# Recognizing an acidic face of a nucleotidyl transferase domain

A surface that mixes carboxylates with nonpolar groups poses a difficult problem: a binder must cover the oily patches without leaving nearby charges stripped of water and short of partners. The target here, a polymerase nucleotidyl transferase domain-containing protein, presents such a site, with a helix bearing acidic and aromatic side chains beside a largely hydrophobic strand.

The binder is a nanobody of 115 residues, and each mutant is compared with the current lead, the best design up to that point. All structures and changes in binding come from computation, not experiment. Residues are numbered sequentially along each chain, without an antibody numbering scheme.

Target: MKLIKPEEHLAIAEFKQKIIDKFGRAEVTIFGSKARGNENVYSDIDLLVLLEGEVNNSIEEEIFDLGFEVELKYDVILGIVIYSKKFWNSSGKLLPLYNNISREGIIVQ

Starting nanobody: QLQLVESGGGLVQAGGSMRLSCAASRNVGDYLMGWHRQAPGKQRELVAKIWGTRTLYADSVKGRFTISRDNTKNTVYLQMNSLKVEDTAVYYCAAYDSEDGERYWGQGTQVTVSS

## 1. Y96W

Y96W enlarges a CDR3 tyrosine that lies against target strand residues G79, I80 and V81 and hydrogen-bonds to the G79 backbone. Against the starting design, the mutant likely ties on binding, and tyrosine stays.

Tryptophan gives up the hydrogen bond and the contact with target I80, but reaches target F31 and D46. One set of aromatic contacts seems to substitute for another.

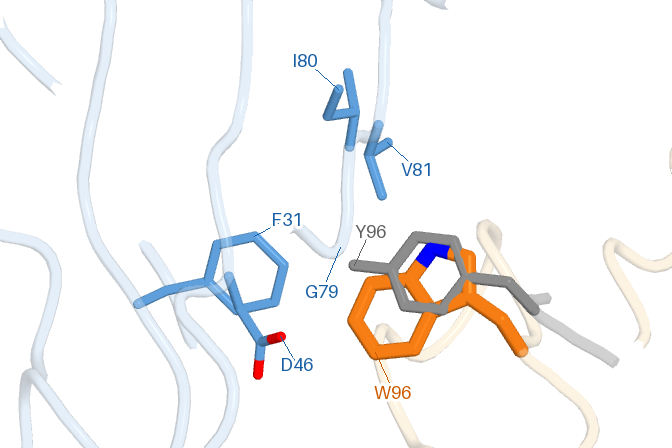
Y96W, with the old side chain in gray, the new one in orange, and target F31, D46, G79, I80 and V81 in blue. Throughout, dashed lines are the polar contacts of just the one model drawn; the text follows the consensus of the predictions, so the two can differ.

## 2. R54N

R54N replaces a CDR2 arginine that forms salt bridges with E61 and D65 on the target helix. The mutation is predicted to leave the nanobody a far poorer binder than the current lead.

The mutant cannot be placed reliably on the target, so its contacts are unknown. A short, neutral amide presumably cannot replace a cation that spans acids one helical turn apart.

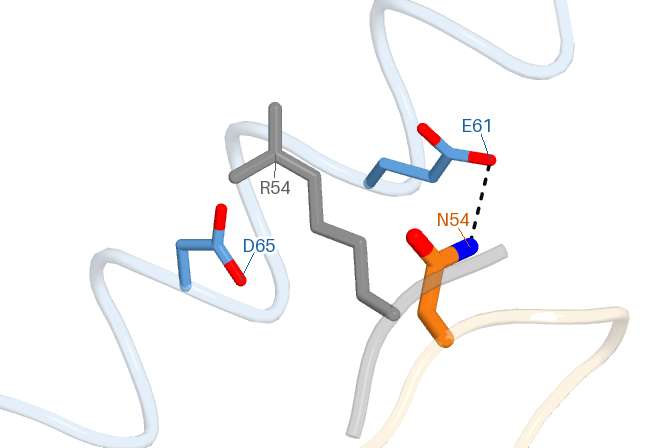
R54N with target E61 and D65.

## 3. Y57M

Y57M alters a CDR2 residue that only grazes target F68. With this mutation the complex is predicted to strengthen, and the mutant becomes the current lead.

Methionine makes equally faint contact. Elsewhere, binder L46 meets target E71 and binder R103 hydrogen-bonds to the backbone of target L78, while binder S98 and E99 lose backbone hydrogen bonds. The benefit may be indirect, since the local contacts do not explain it.

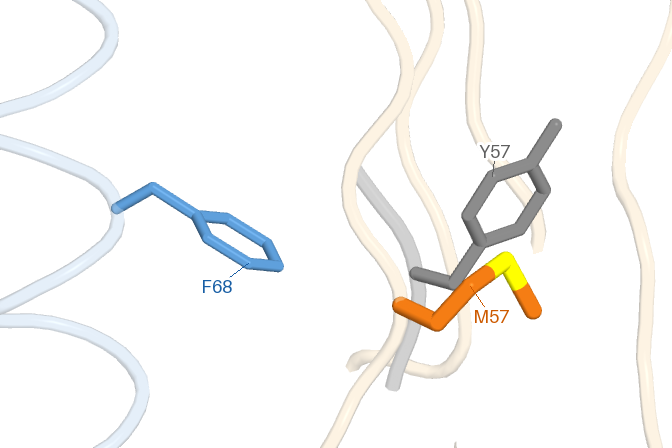
Y57M with target F68.

## 4. R103L

R103L changes the CDR3 arginine that pairs with target D44 and now also bonds to the target's L78 backbone. The mutant's predicted affinity is far lower than the current lead's.

Leucine still touches D44 but can make neither polar interaction. The nanobody shifts, and its R54 loses the salt bridge to target E61, which suggests that R103 helps hold the whole binder in register.

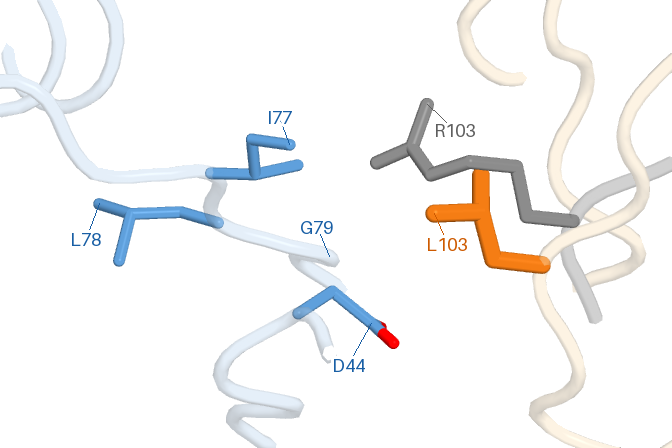
R103L with target D44, I77, L78 and G79.

## 5. G52R

G52R adds a long cationic side chain to CDR2, where glycine has no lasting contact with the target. Modelled recognition improves over the current lead, and the mutation is carried forward with Y57M.

The arginine rests against target N57 and hydrogen-bonds to it, although binder R54 loses its salt bridge to target E61. Added positive charge beside an acidic helix plausibly contributes, along with the new contact.

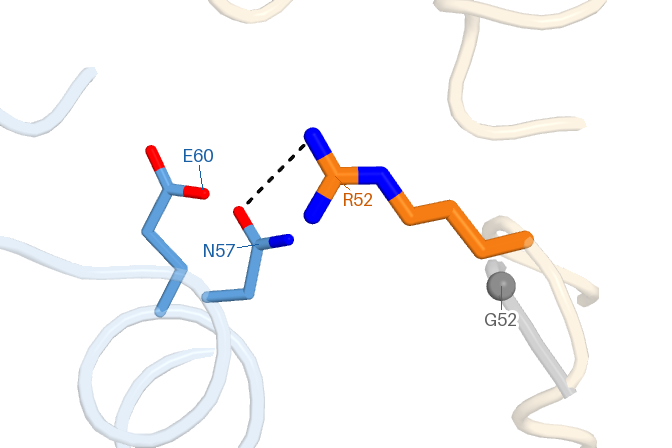
G52R with target N57 and E60.

## 6. W51Y

W51Y shrinks the CDR2 aromatic residue that covers target E60, E61 and F64. For this mutant, we would expect binding on par with the current lead's, so tryptophan remains.

Tyrosine keeps the contacts with E61 and F64 and lets go of E60. The smaller ring apparently covers the part of the helix that matters.

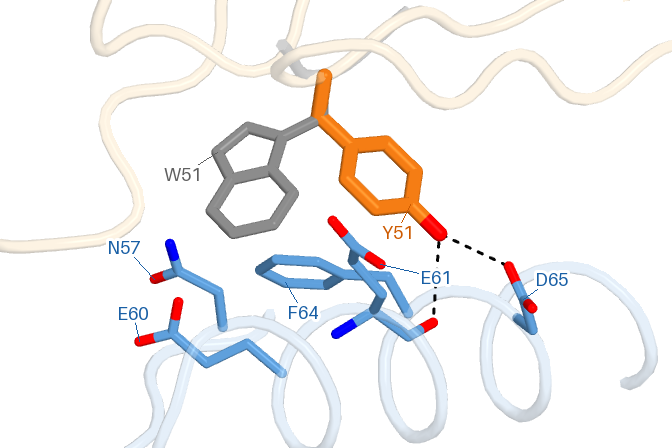
W51Y with target N57, E60, E61, F64 and D65.

## 7. R52K

R52K exchanges the arginine bonded to target N57 for another cation. Against the current lead, it likely ties on binding and is not adopted.

Lysine only brushes N57 and forms no hydrogen bond with it. The tie suggests that the shared positive charge counts for more than that particular bond.

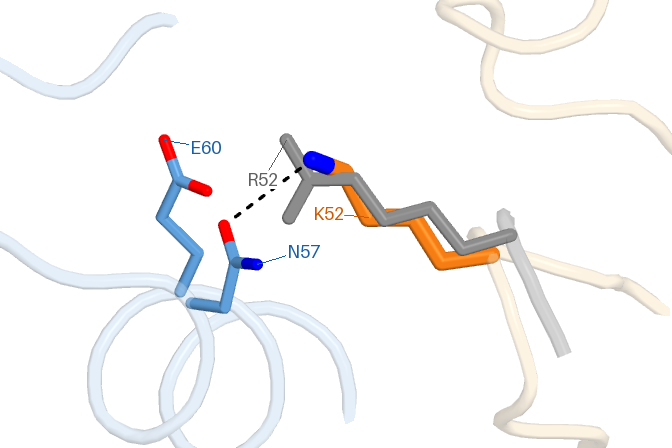
R52K with target N57 and E60.

## 8. K49Q

K49Q neutralizes a CDR2 lysine that lies against target F68 and forms a salt bridge with target E71. The predicted result is a much poorer binder than the current lead.

No dependable arrangement of the complex emerges. Glutamine retains polarity and much of lysine's length, so the missing charge is the probable cause.

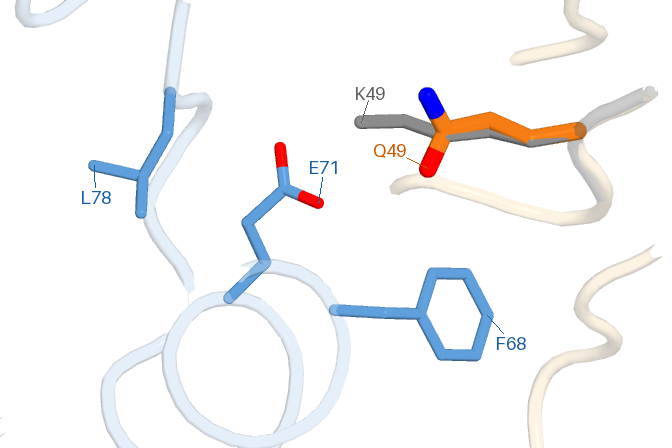
K49Q, laid onto the earlier design's pose, with target F68, E71 and L78.

## 9. R103E

R103E reverses the charge of the side chain that engages target D44 and the target's L78 backbone. Owing to this mutation, the modelled complex weakens greatly, and arginine is retained.

The mutant's position is too uncertain for contacts to be assigned. In the lead's geometry, glutamate would face D44, probably turning an attraction into a repulsion.

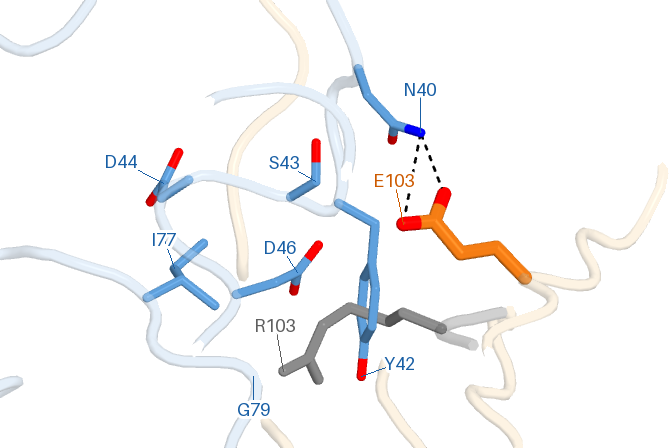
R103E with target residues including Y42, D44, D46 and I77.

## 10. L32D

L32D puts a carboxylate in place of a CDR1 leucine that sits against target F64. Predicted affinity is far higher than the current lead's, and L32D joins Y57M+G52R in the new lead.

Aspartate itself only skims target F64 and L78. However, binder K49 settles against target E71 and gains a hydrogen bond to the target's L78 backbone, while binder R52 trades its bond to target N57 for a salt bridge with target E61. Binder L46 leaves target F68 and E71. A small acidic residue may help position K49 and let CDR2 seat better, outweighing the lost hydrophobic contacts.

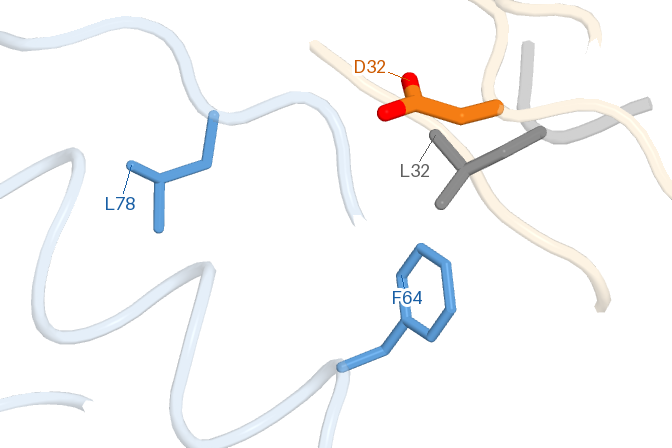
L32D with target F64 and L78.

## 11. R103Y

R103Y offers an aromatic ring and a hydroxyl where arginine links target D44 and the backbone of target L78. Computed recognition is poorer than in the current lead.

Tyrosine keeps the backbone hydrogen bond and touches target D44, I77 and L78, but cannot form the salt bridge. The contacts just gained by binder K49 and R52 also disappear. Extra packing seems only a partial substitute for charge here.

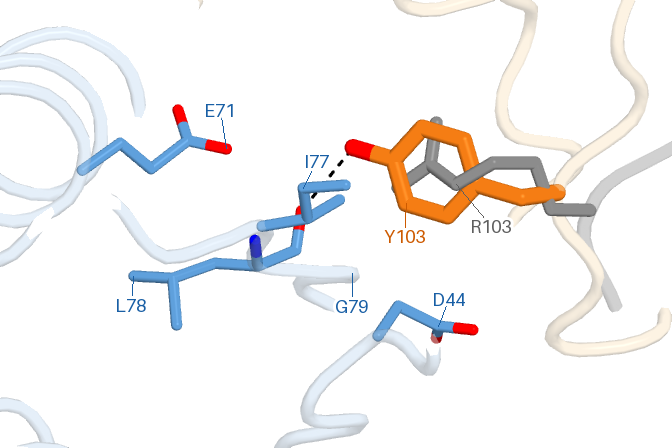
R103Y with target D44, E71, I77, L78 and G79.

## 12. E99M

E99M removes a CDR3 acid that hardly reaches target L97. We would expect this mutant to bind about as well as the current lead, which stays unchanged.

Methionine makes glancing contact with target Y83, L95 and L97. Binder Q43 picks up target V41, and binder R52 loses its salt bridge to target E61. Position 99 appears too peripheral for the exchange to matter much.

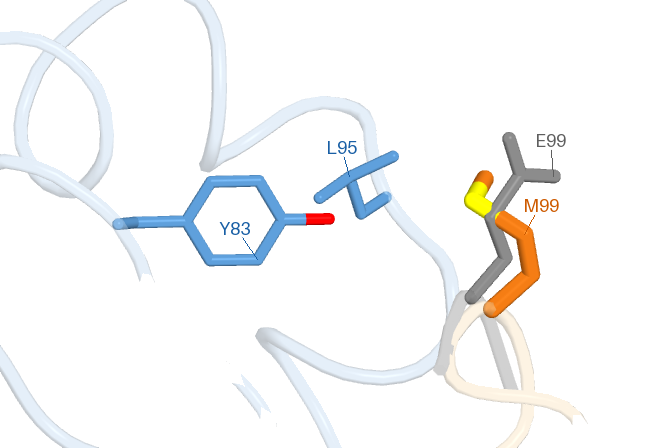
E99M with target Y83 and L95.

## 13. Y96T

Y96T keeps a hydroxyl but removes the ring of a tyrosine that now lies against target D46 and G79 and hydrogen-bonds to D46. Against the current lead, it likely loses heavily on binding.

Threonine is left with only a faint touch on target V81, and binder K49, R52 and L56 lose contacts along the target helix. The side chain is probably too short to fill the space over the strands or deliver its hydroxyl to D46.

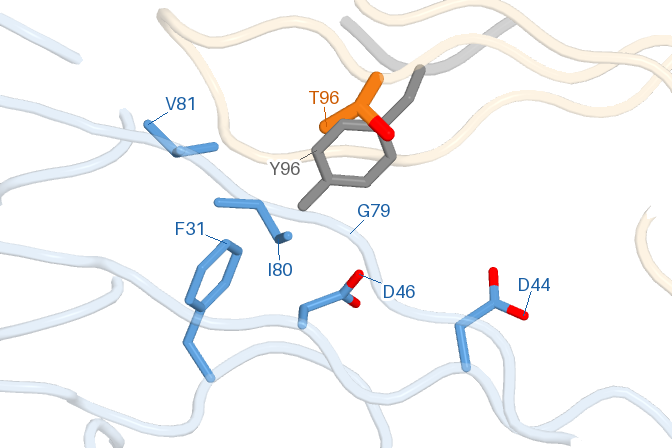
Y96T with target residues including D46, G79 and V81.

## 14. S98W

S98W adds bulk to CDR3, where serine lightly touches target I80, V81, Y83 and L97. It is predicted to leave the nanobody a poorer binder than the current lead.

Despite its size, tryptophan makes no firm contact. Binder K49 loses its bond to the target's L78 backbone, and binder R54 no longer rests against target D65. The ring may disturb the seating of the interface while offering little in return.

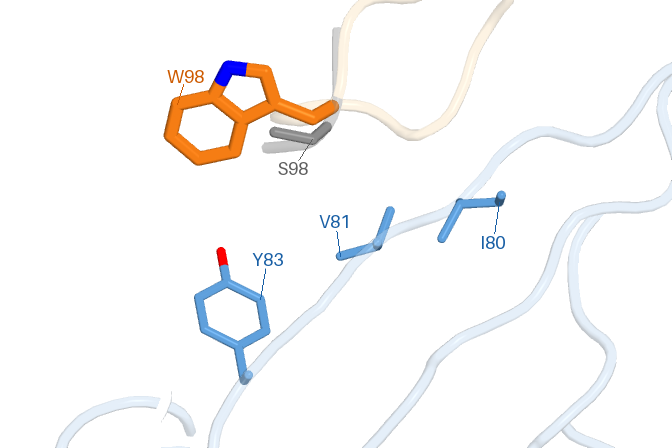
S98W with target I80, V81 and Y83.

## 15. D32W

D32W installs a large aromatic group where aspartate skims target F64 and L78. The complex is predicted to weaken relative to the current lead, so aspartate stays.

Tryptophan does lie against target F64 and I80, but the nanobody moves. Its K49 loses the bond to the backbone of target L78, and its R52 loses a salt bridge with target E60. As with leucine, hydrophobic contact here seems to come at the expense of polar interactions nearby.

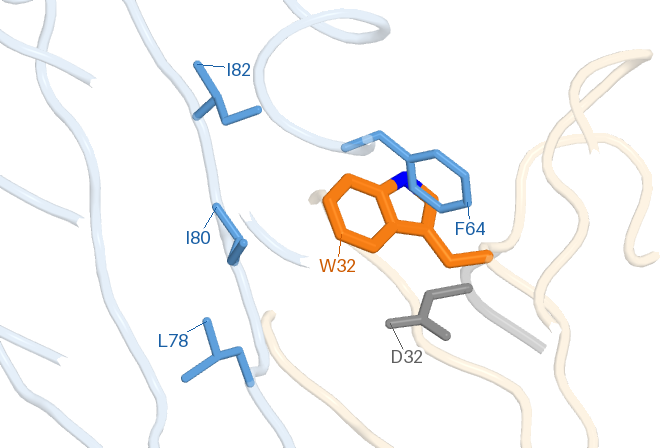
D32W with target F64, L78, I80 and I82.

## 16. G101E

G101E gives an acidic side chain to a CDR3 position in marginal contact with target F31, D46 and L97. The mutant's computed affinity is lower than the current lead's.

Glutamate meets target F31 and L97, forms a salt bridge with target R36 and hydrogen-bonds to target N100. Yet binder K49 and L56 lose their close fit with target E71, and K49 again loses its bond to the target backbone. These losses, perhaps with the cost of bringing an acid near target D46, appear to outweigh the local gains.

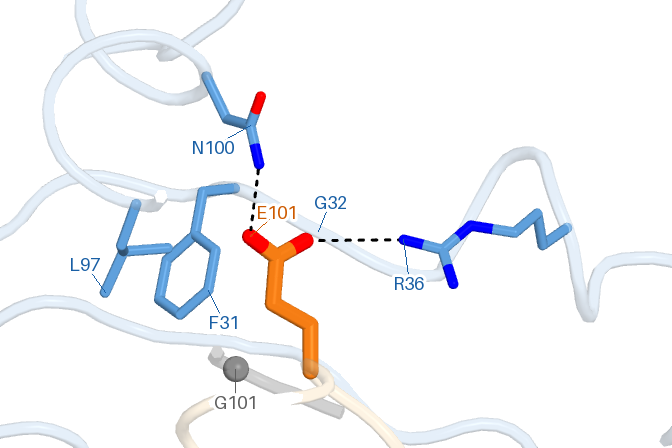
G101E with target F31, G32, R36, L97 and N100.

## 17. Y96R

Y96R substitutes a cation for the tyrosine that contacts target D46 and G79. Predicted recognition is far poorer than in the current lead.

Arginine forms a salt bridge with D46 and still touches G79, while binder K49 and L56 fit less closely against target E71. Taken with the tryptophan and threonine mutants, this suggests that the position needs an aromatic ring, which even a complementary charge cannot replace.

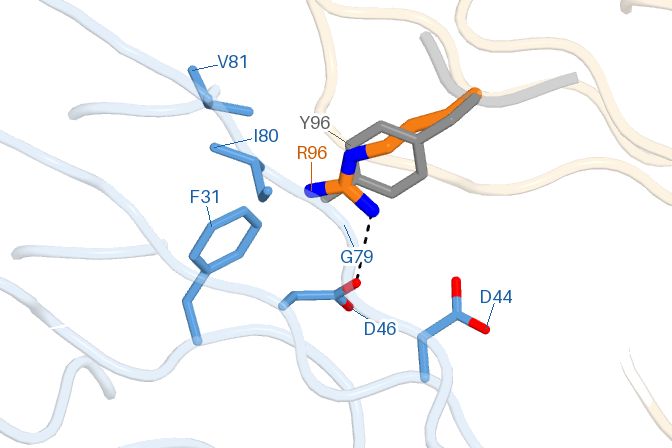
Y96R with target residues including F31, D46 and G79.

## What the site asks of a binder

The best design of the series is L32D+G52R+Y57M. It is predicted to bind far better than the starting nanobody, and its interface is modelled with confidence.

Final nanobody: QLQLVESGGGLVQAGGSMRLSCAASRNVGDYDMGWHRQAPGKQRELVAKIWRTRTLMADSVKGRFTISRDNTKNTVYLQMNSLKVEDTAVYYCAAYDSEDGERYWGQGTQVTVSS

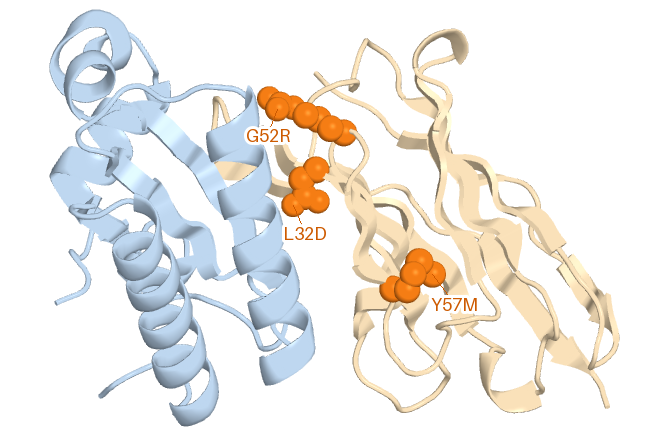
The final complex, with the target in pale blue, the binder in pale orange and the side chains of L32D+G52R+Y57M as orange spheres.

The predictions favor cations placed opposite the target's acids. Binder K49 pairs with target E71, binder R54 with target E61 and D65, and binder R103 with target D44; K49 and R103 also hydrogen-bond to the backbone of target L78. A further cation at binder position 52, where arginine reaches target E60 and E61, is favored too, and lysine does about as well in the background tested.

Among these charges, the models favor aromatic rings. Either tryptophan or tyrosine serves at binder position 51, over target F64, and at binder position 96, over target G79. Aspartate is preferred to leucine or tryptophan at binder position 32, and methionine to tyrosine at binder position 57, both apparently for indirect reasons.

The predictions argue against removing the positive charge at binder positions 49, 54 or 103, giving up the ring at 96, or introducing tryptophan at 98 or glutamate at 101. New local contacts tend not to improve predicted binding when they loosen the polar network along the target's helix and strand.